# Substitutions in an antibody Fv against an ArnR1-like winged helix-turn-helix domain-containing protein

Target sequence: MLTELDKAVLFTIYKRANKSKKAHFSIEFICKGFPTNQHGFIKRSVEKLRKIGLLYIKPHPSGRSYGLTDEGWELARKLEEKCKTKL

Starting Fv, numbered sequentially along each chain: VH: EVQLVESGAEVKKPGSSVKVSCMASGGTFSDYRYSWVRQAPGQGLEWMGGIVPILGTANYAQKFQGRVTITADASTSTVYMELSSLRSEDTAVYYCARSLDGDGRGGNKHGMAVWGQGTTVTVSS VL: QSALTQPASLSGSPGQSITISCSGSSSDVGRLDYVSWYQQHPGKAPKLIIYDVSKRPSGVSDRLSGSKSGTTASLTISGLQAEDEADYYCSSKAKSFIIVFGGGTKLTVL

Predicted complex (target, then binder):
């Protein structure tokens, strides 16, 4: 199962993309807004989400950039729906 | 190195159910996509559904929605497919298949790279 | 009545090149997201030969190549050999988590 941190990371990317399916973010930008002592955990979570197919990598001159796959969008949307609607 | 071993052949009567197992070996289990694909005699491949165990939710082709259940058990590295309300048309070889390791560029695990040996299910009265 | 259309059969002579088409008809399938190709010999499980439109798994001959243009994906086999005689299936993502297969193409090497 995905951890609560994994869900928080996925949801952060989803919200920052603001419905733009072509949006991509560096690992540094994804870490922005989390306490610095959590950045190691965030980086591991981003790689896990990529490995399971919820994020994809787009090369960038300054390093890797991460975007949501269709699967990542669908899961993040379902997480948002659950927050608005009690199960 | 990675292998998928399916359960043995089944002979079933119409109206009954069948549950086929697929045990994965050689590597991690939970973060791959596992699919069930069937092939009736002389026919093509038909995708039935799939699961990514770490996500916990299965997805099904519309044709099988309501009759098929796909589950995963991480403690035994096994994926299951159960098909209910069997008919003669369900006579087929049932394959399980596992995705590739994702490359870093696509972000998705696509392509069914590792296949089980297939399980023959015969539905006859 | 597959959502991906393939010719039912094709034939070629040893040494020739042959191309198998795979066309998507709906807006979802017509995007040809993550096209894969499978080779299946009689009595055997399918074998993945192309993924992500044009990538070959380790151990697959460079005689096999994949491409797409518009709503059609293509598998090309150059230097045709007897061992290439098989059934070939394309697949594509139809929507999130959903995959569809083409109807298959029987390739005969004469």
């Amino acid at each position: 199962m995905l951890t609560e941190l994994d869900k928080a990371v996925l949801f952060t990317i989803y919200k920052r993309a603001n419905k733009s399916k072509k949006a991509h973010f560096s690992i540094e930008f994804i870490c922005k807004g989390f306490p610095t002592n959590q950045h190691g955990f965030i980086k591991r979570s981003v790689e896990k989400l990529r490995k399971i197919g919820l994020l994809y990598i787009k090369p960038h001159p300054s390093g890797r950039s991460y975007g949501l796959t269709d699967e990542g969008w669908e899961l993040a949307r379902k997480l948002e729906e659950k927050c608005k609607t009690k199960l | 190195e990675v292998q998928l071993v399916e359960s043995g052949a089944e002979v079933k009567k119409p109206g009954s159910s069948v549950k086929v197992s697929c045990m994965a070996s050689g590597g991690t289990f939970s973060d791959y996509r596992y699919s069930w694909v069937r092939q009736a005699p002389g026919q093509g491949l038909e995708w039935m559904g799939g699961i990514v165990p770490i996500l916990g939710t299965a997805n099904y082709a519309q044709k099988f929605q309501g009759r098929v259940t796909i589950t995963a058990d991480a403690s035994t590295s096994t994926v299951y497919m159960e098909l209910s309300s069997l008919r003669s048309e369900d006579t087929a070889v049932y394959y399980c298949a596992r995705s590739l390791d994702g490359d870093g560029r696509g972000g998705n695990k696509h392509g069914m790279a590792v296949w089980g040996q297939g399980t023959t299910v015969t539905v006859s009265s | 009545q597959s959502a991906l259309t393939q010719p039912a059969s094709l034939s070629g002579s040893p040494g020739q090149s042959i191309t198998i088409s795979c066309s998507g008809s709906s807006s979802d399938v017509g995007r040809l997201d993550y096209v894969s190709w499978y080779q299946q010999h009689p009595g055997k499980a399918p074998k993945l030969i192309i993924y992500d439109v044009s990538k070959r798994p380790s151990g697959v001959s460079d005689r096999l190549s994949g491409s797409k243009s518009g709503t059609t994906a293509s598998l090309t086999i150059s230097g045709l050999q007897a061992e290439d005689e098989a059934d070939y299936y394309c697949s594509s993502k139809a929507k999130s988590f959903i995959i569809v297969f083409g109807g298959g193409t029987k390739l005969t090497v004469l």

All structures and outcomes here were computed, and none has been tested experimentally.

## Round 1: VH aspartate 31 to glutamate, VL phenylalanine 97 to methionine

This pair ranked worse than the starting design, which remained the reference. VH Asp31 in CDR-H1 had formed a salt bridge with target Lys51. VL Phe97 in CDR-L3 had rested against target Glu71 and Glu74, with a backbone hydrogen bond to Glu71. The variant could not be placed reliably, so neither substitution could be singled out.

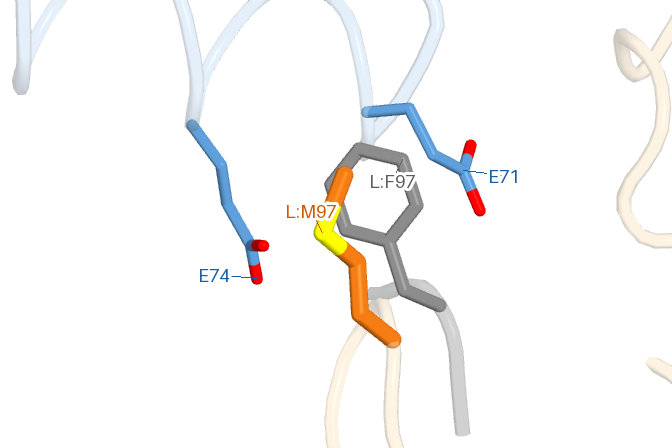
VL phenylalanine 97 to methionine near target Glu71 and Glu74, with the old side chain gray, the new one orange and target residues blue. In every panel, a dashed line is a polar contact in that particular model; the discussion ignores those that don't recur across predictions.

## Round 2: VH threonine 28 to serine, VH asparagine 108 to methionine

The ranking was essentially unchanged, and neither substitution was kept. In CDR-H1, Ser28 grazed target Lys51, where threonine had made no lasting contact. In CDR-H3, Asn108 had brushed target Gly53, Thr69 and Glu71, whereas Met108 settled against Ile52. That hydrophobic pairing brought no net gain.

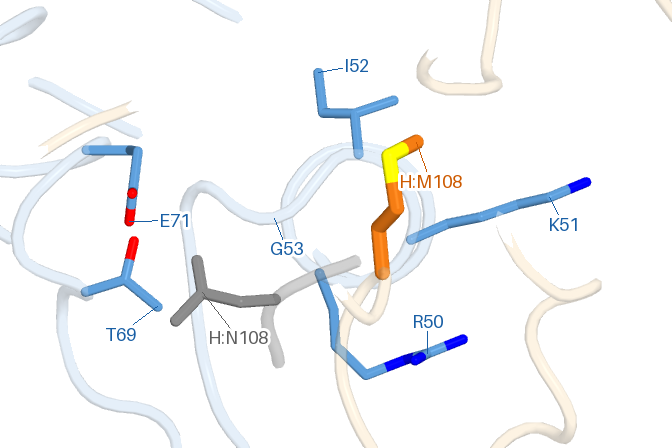
VH asparagine 108 to methionine near target Ile52, Gly53, Thr69 and Glu71.

## Round 3: VH leucine 55 to tryptophan, VH glycine 107 to isoleucine

The predicted effect was negative, and both were dropped. VH Leu55 in CDR-H2 had nestled against target Leu2 and Leu54, while VH Gly107 in CDR-H3 had skimmed Arg50, Gly53, Tyr56 and their neighbors. No dependable complex emerged. Both replacements added bulk, so crowding was a possible cause.

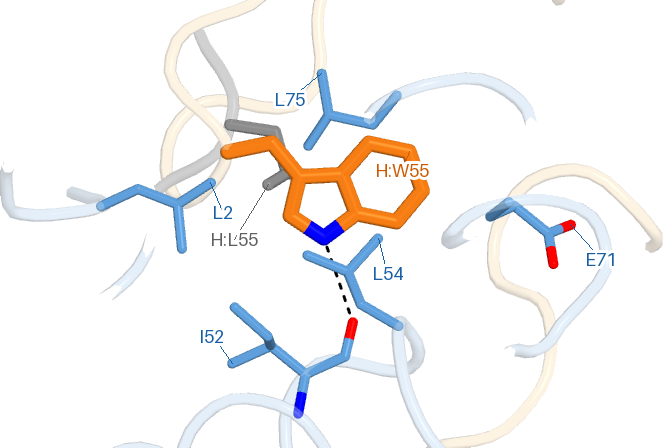
VH leucine 55 to tryptophan near target Leu2, Ile52 and Leu54.

## Round 4: VH leucine 55 to phenylalanine, VH glycine 107 to arginine

Predicted binding was weaker, the binding mode was uncertain, and the reference stood. The target's leucine patch may suit an aliphatic side chain better than a ring, but VH Gly107 had again changed too, confounding that reading.

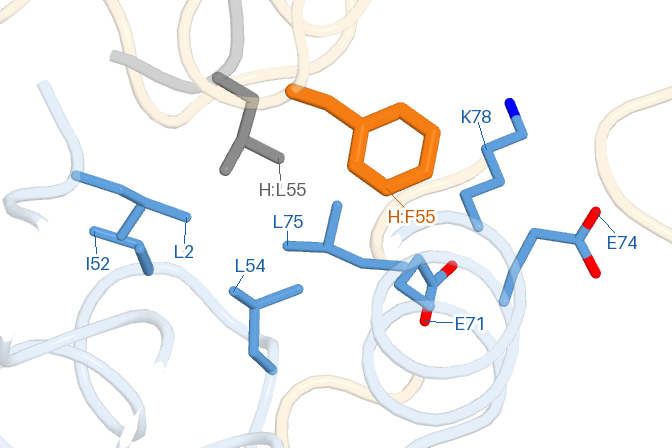
VH leucine 55 to phenylalanine near target Leu2, Ile52 and Leu54.

## Round 5: VH glycine 107 to proline, VL lysine 93 to arginine

These substitutions were computed to be unfavorable and were discarded. VL Lys93 in CDR-L3 had formed salt bridges with target Asp70 and Glu71. Arginine preserves that charge in a different shape, and proline restricts the backbone. Without a trustworthy pose, either could have been responsible.

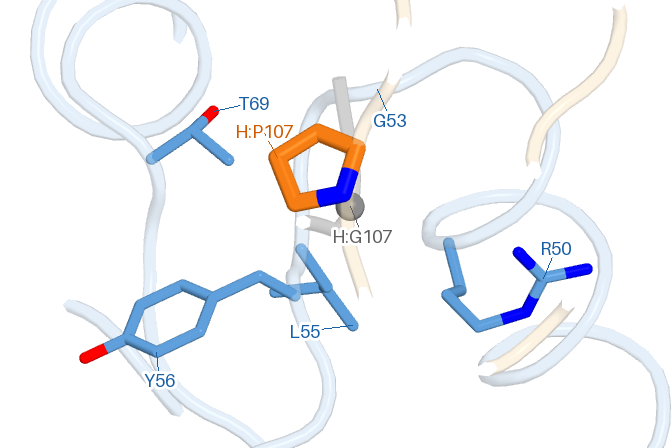
VH glycine 107 to proline near target Arg50, Gly53, Tyr56 and Thr69.

## Round 6: VH asparagine 108 to leucine, VL phenylalanine 97 to tyrosine

The variant ranked worse and was set aside, with no reliable placement. Since VH position 108 had accepted methionine, suspicion fell tentatively on the hydroxyl added to the VL ring beside target Glu71 and Glu74, although branched leucine could also have fitted poorly.

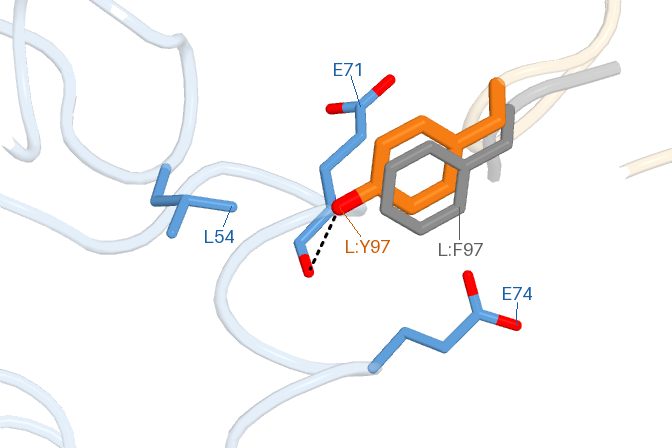
VL phenylalanine 97 to tyrosine near target Leu54, Glu71 and Glu74.

## Round 7: VH aspartate 31 to glutamate, VH isoleucine 54 to tyrosine

Predicted binding was much stronger, and this design became the reference. In CDR-H2, Ile54 had lain against target Met1, Lys48 and Ile52, with a main-chain hydrogen bond to Met1. Tyr54 kept those contacts, extended the packing and main-chain bonding to Leu2, and hydrogen-bonded to Asp6. Tyrosine plausibly suited this site by combining a broad nonpolar face with a polar tip.

The longer VH Glu31 retained the salt bridge to target Lys51, added one to Lys48 and touched Ile52, which VH Val52 and Leu55 now also reached. Glu31 had appeared in the weaker variant of round 1, which pointed toward tyrosine as the main contributor without isolating it.

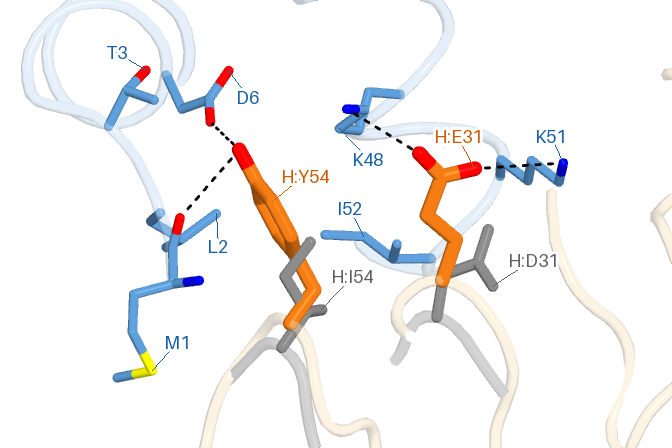
VH isoleucine 54 to tyrosine and aspartate 31 to glutamate near target Met1, Leu2, Asp6, Lys48, Lys51 and Ile52.

## Round 8: VH glycine 104 to serine, VL phenylalanine 97 to leucine

This combination ranked far worse than the new reference and was dropped. VH Gly104 in CDR-H3 had lightly touched target Arg50 and Ile57, and VL Phe97 had leaned on Glu71. No credible pose was found. Losing glycine's flexibility or the flat ring might have mattered.

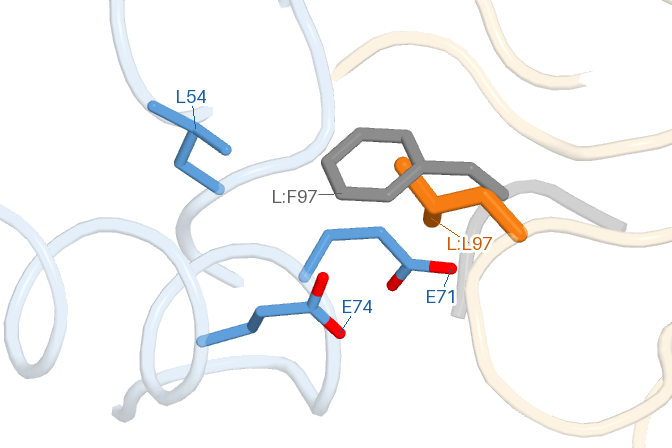
VL phenylalanine 97 to leucine near target Leu54, Glu71 and Glu74, with the variant overlaid on the earlier pose.

## Round 9: VH glycine 56 to phenylalanine, VL phenylalanine 97 to tyrosine

The predicted effect was strongly negative, so the reference stayed. VH Gly56 in CDR-H2 had only grazed target Met1, and a ring there may have disturbed the turn carrying Tyr54. As in round 6, a variant with VL Tyr97 could not be positioned with confidence.

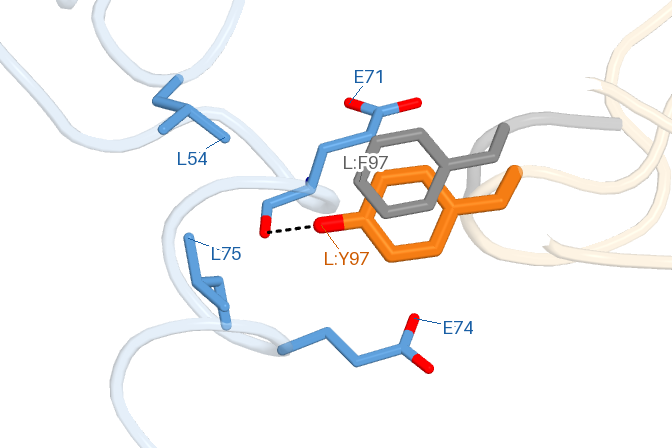
VL phenylalanine 97 to tyrosine near target Leu54, Glu71, Glu74 and Leu75.

## Round 10: VH glycine 104 to tryptophan, VH asparagine 108 to aspartate

The pair was predicted to diminish binding sharply and was not kept. VH Gly104 had made only glancing contact with target Arg50 and Ile57, as had VH Asn108 with Lys51. These faint contacts did not explain the loss of a reliable pose, though a change in CDR-H3 shape could have.

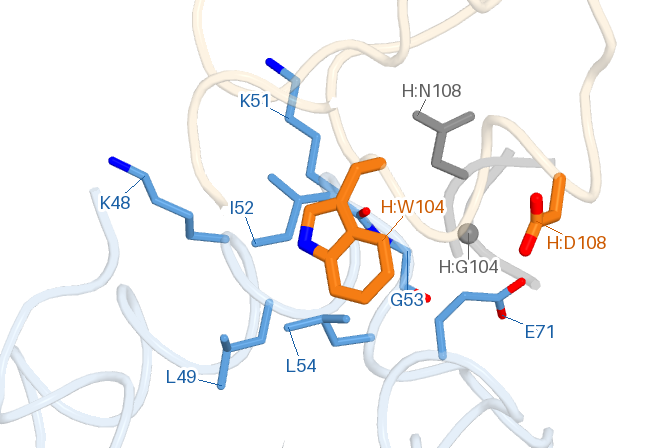
VH glycine 104 to tryptophan and asparagine 108 to aspartate near target Lys51, Ile52 and Glu71, with the variant overlaid on the earlier pose.

## Round 11: VH glycine 106 to proline, VH glycine 107 to phenylalanine

This design ranked worse and was discarded. Neither CDR-H3 glycine had touched the target consistently. Pro106 did not either, while Phe107 came to rest on target Glu71. The added contact may have been outweighed by constraints on the loop.

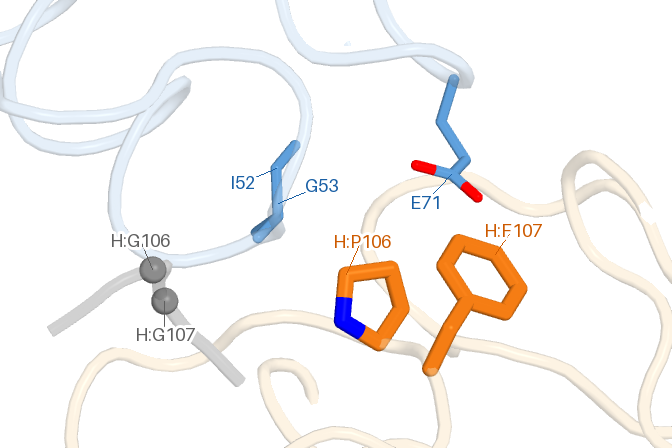
VH glycine 106 to proline and glycine 107 to phenylalanine near target Ile52, Gly53 and Glu71, with the old binder overlaid on the new pose.

## Round 12: VH glycine 56 to tyrosine, VL arginine 31 to asparagine

Predicted binding was much weaker, leaving the reference in place. VL Arg31 in CDR-L1 had formed a salt bridge with target Asp70, which neutral asparagine cannot do, and VH position 56 again received a ring near target Met1. The complex was too uncertain to separate these effects.

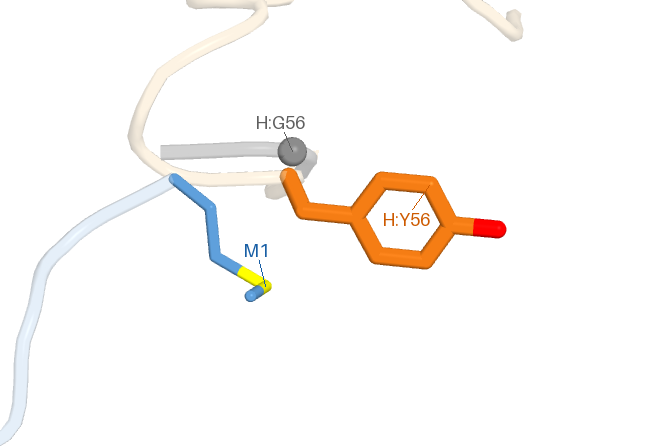
VH glycine 56 to tyrosine near target Met1.

## Round 13: VH glycine 104 to leucine, VL phenylalanine 97 to lysine

The pair was computed to be highly unfavorable and was dropped. A lysine might seem a natural partner for target Glu71, but it replaced the ring that had rested there. As with every replacement of VH Gly104 or VL Phe97 so far, no convincing pose resulted.

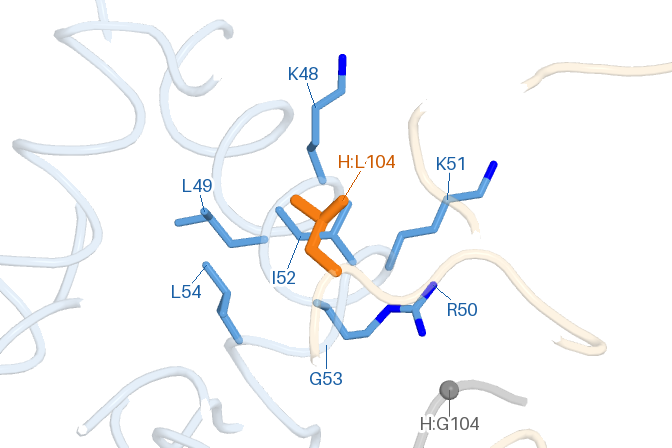
VH glycine 104 to leucine near target Arg50, Lys51 and Ile52, with the variant overlaid on the earlier pose.

## Round 14: VH glycine 56 to serine, VH arginine 105 to lysine

The predicted effect was negative, and neither was retained. Ser56 sat more closely against target Met1, but Lys105 in CDR-H3 lost arginine's contact with target Pro59. VH Tyr54 also lost its hydrogen bond to target Asp6, and VH Glu31 left Ile52. Even a small side chain at 56 may have shifted CDR-H2.

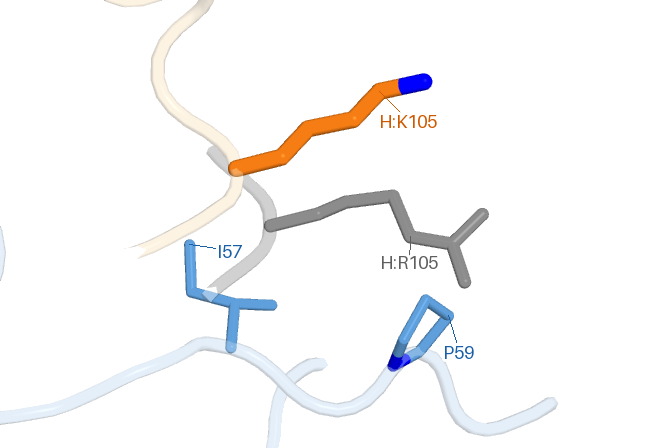
VH arginine 105 to lysine near target Ile57 and Pro59.

## Round 15: VH glycine 106 to isoleucine, VH glycine 107 to phenylalanine

This variant ranked far worse and was set aside without a reliable pose. It differed from round 11 only at VH position 106, so isoleucine was tolerated less well than proline there. Since Gly106 had made no lasting target contact, loop conformation was the likelier cause.

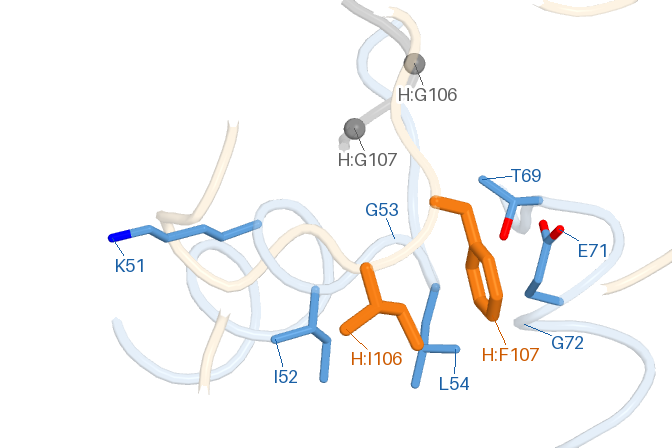
VH glycine 106 to isoleucine and glycine 107 to phenylalanine near target Ile52, Gly53 and Glu71, with the variant overlaid on the earlier pose.

## Round 16: VH arginine 33 to tryptophan, VL serine 96 to proline

Together these were predicted to boost binding, and the design became the reference. In CDR-H1, Arg33 had only brushed target Glu71, whereas Trp33 lay against it and hydrogen-bonded to the backbone of target Ile52. In CDR-L3, Pro96 gave up serine's hydrogen bonds to target Glu74 and the Asp70 backbone, but fitted against Asp70, Glu71 and Glu74.

Elsewhere, VH His110 gained a hydrogen bond to target Glu71, VH Arg105 bonded main chain to main chain with Ile57, and VL Lys93 pressed against Asp70, while VH Val52 left Ile52. A close fit to this acidic surface seemed to matter more than extra positive charge, although neither substitution was tested alone.

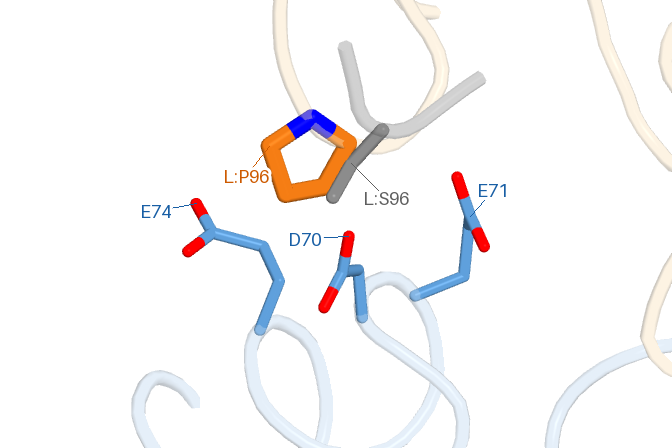
VL serine 96 to proline near target Asp70, Glu71 and Glu74.

## Round 17: VH glutamate 31 to aspartate, VH arginine 105 to serine

The variant ranked better and took over as the reference. Restored Asp31 kept the salt bridge to target Lys48 but lost the one to Lys51, along with the packing against Lys48 and Ile52. Ser105 made no lasting contact, giving up target Pro59, and the main-chain bond to Ile57 passed to VH Gly104. These contacts did not readily explain the gain, though CDR-H3 may have settled more comfortably.

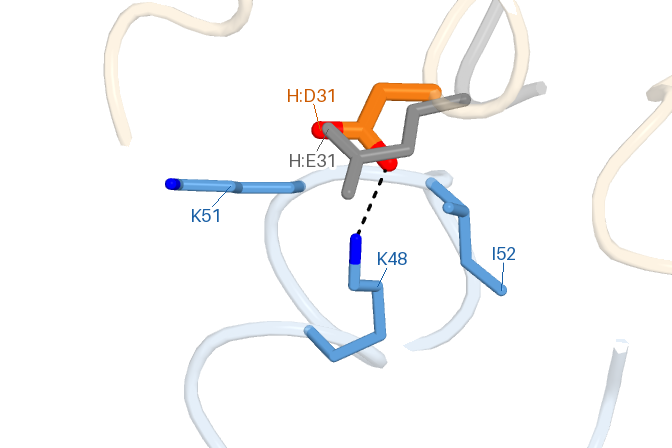
VH glutamate 31 to aspartate near target Lys48, Lys51 and Ile52.

## Round 18: VH tyrosine 54 to glutamine, VH glycine 107 to aspartate

Predicted binding was weaker, and the reference stood. Gln54 still hydrogen-bonded to the backbone of target Met1 and touched Ile52, but lost tyrosine's contacts with Leu2, Asp6 and Lys48. VH Asp107 placed a negative charge near target Glu71, where glycine had made no lasting contact. VH Asp31 also lost its salt bridge to target Lys48, and VH Leu55 left Ile52. Both reduced packing and repulsion could have contributed.

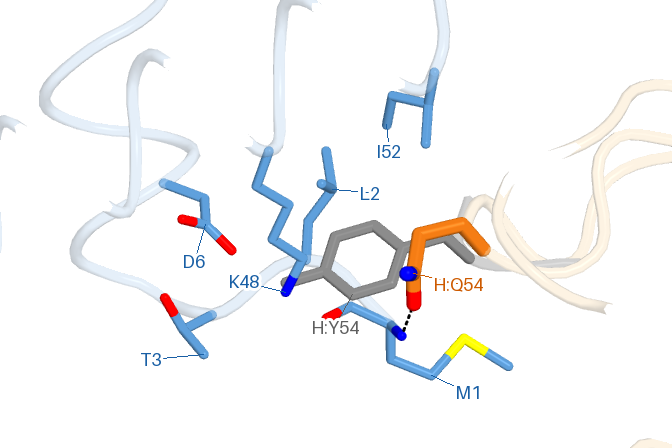
VH tyrosine 54 to glutamine near target Met1, Leu2, Asp6, Lys48 and Ile52.

## The final design and what the target wants

The best design came from round 17. It ranked far better than the start, had a confidently predicted interface, and carried VH Trp33, Tyr54 and Ser105 with VL Pro96.

Final sequence: VH: EVQLVESGAEVKKPGSSVKVSCMASGGTFSDYWYSWVRQAPGQGLEWMGGIVPYLGTANYAQKFQGRVTITADASTSTVYMELSSLRSEDTAVYYCARSLDGDGSGGNKHGMAVWGQGTTVTVSS VL: QSALTQPASLSGSPGQSITISCSGSSSDVGRLDYVSWYQQHPGKAPKLIIYDVSKRPSGVSDRLSGSKSGTTASLTISGLQAEDEADYYCSSKAKPFIIVFGGGTKLTVL

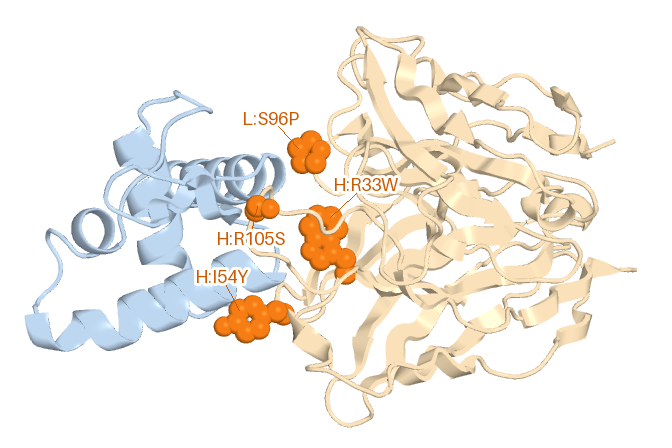
The whole final complex, with the target pale blue, the binder pale orange and side chains that differ from the start as orange spheres.

The predictions favored covering the target's N-terminus and Ile52 with aromatic and aliphatic side chains. VH Tyr54 offered a ring plus a hydrogen bond to target Asp6, VH Leu55 met target Leu2, Ile52 and Leu54, and VH Trp33 spanned Ile52 and Glu71. A short acidic residue at VH 31 paired with target Lys48, and VH Lys109 bonded to the Lys51 backbone.

At target Asp70, Glu71 and Glu74, they favored close packing from VL Pro96 and Phe97, supported by salt bridges from VL Lys93 and a hydrogen bond from VH His110. VL Asp33 remained near the like-charged target Asp70 and was never varied.

The predictions disfavored replacing VL Phe97 or VH glycines 56, 104, 106 and 107, putting a ring at VH 55, and adding an acid near target Glu71. Because every round changed two residues, these cautions were less certain for individual positions than for the pairs tested.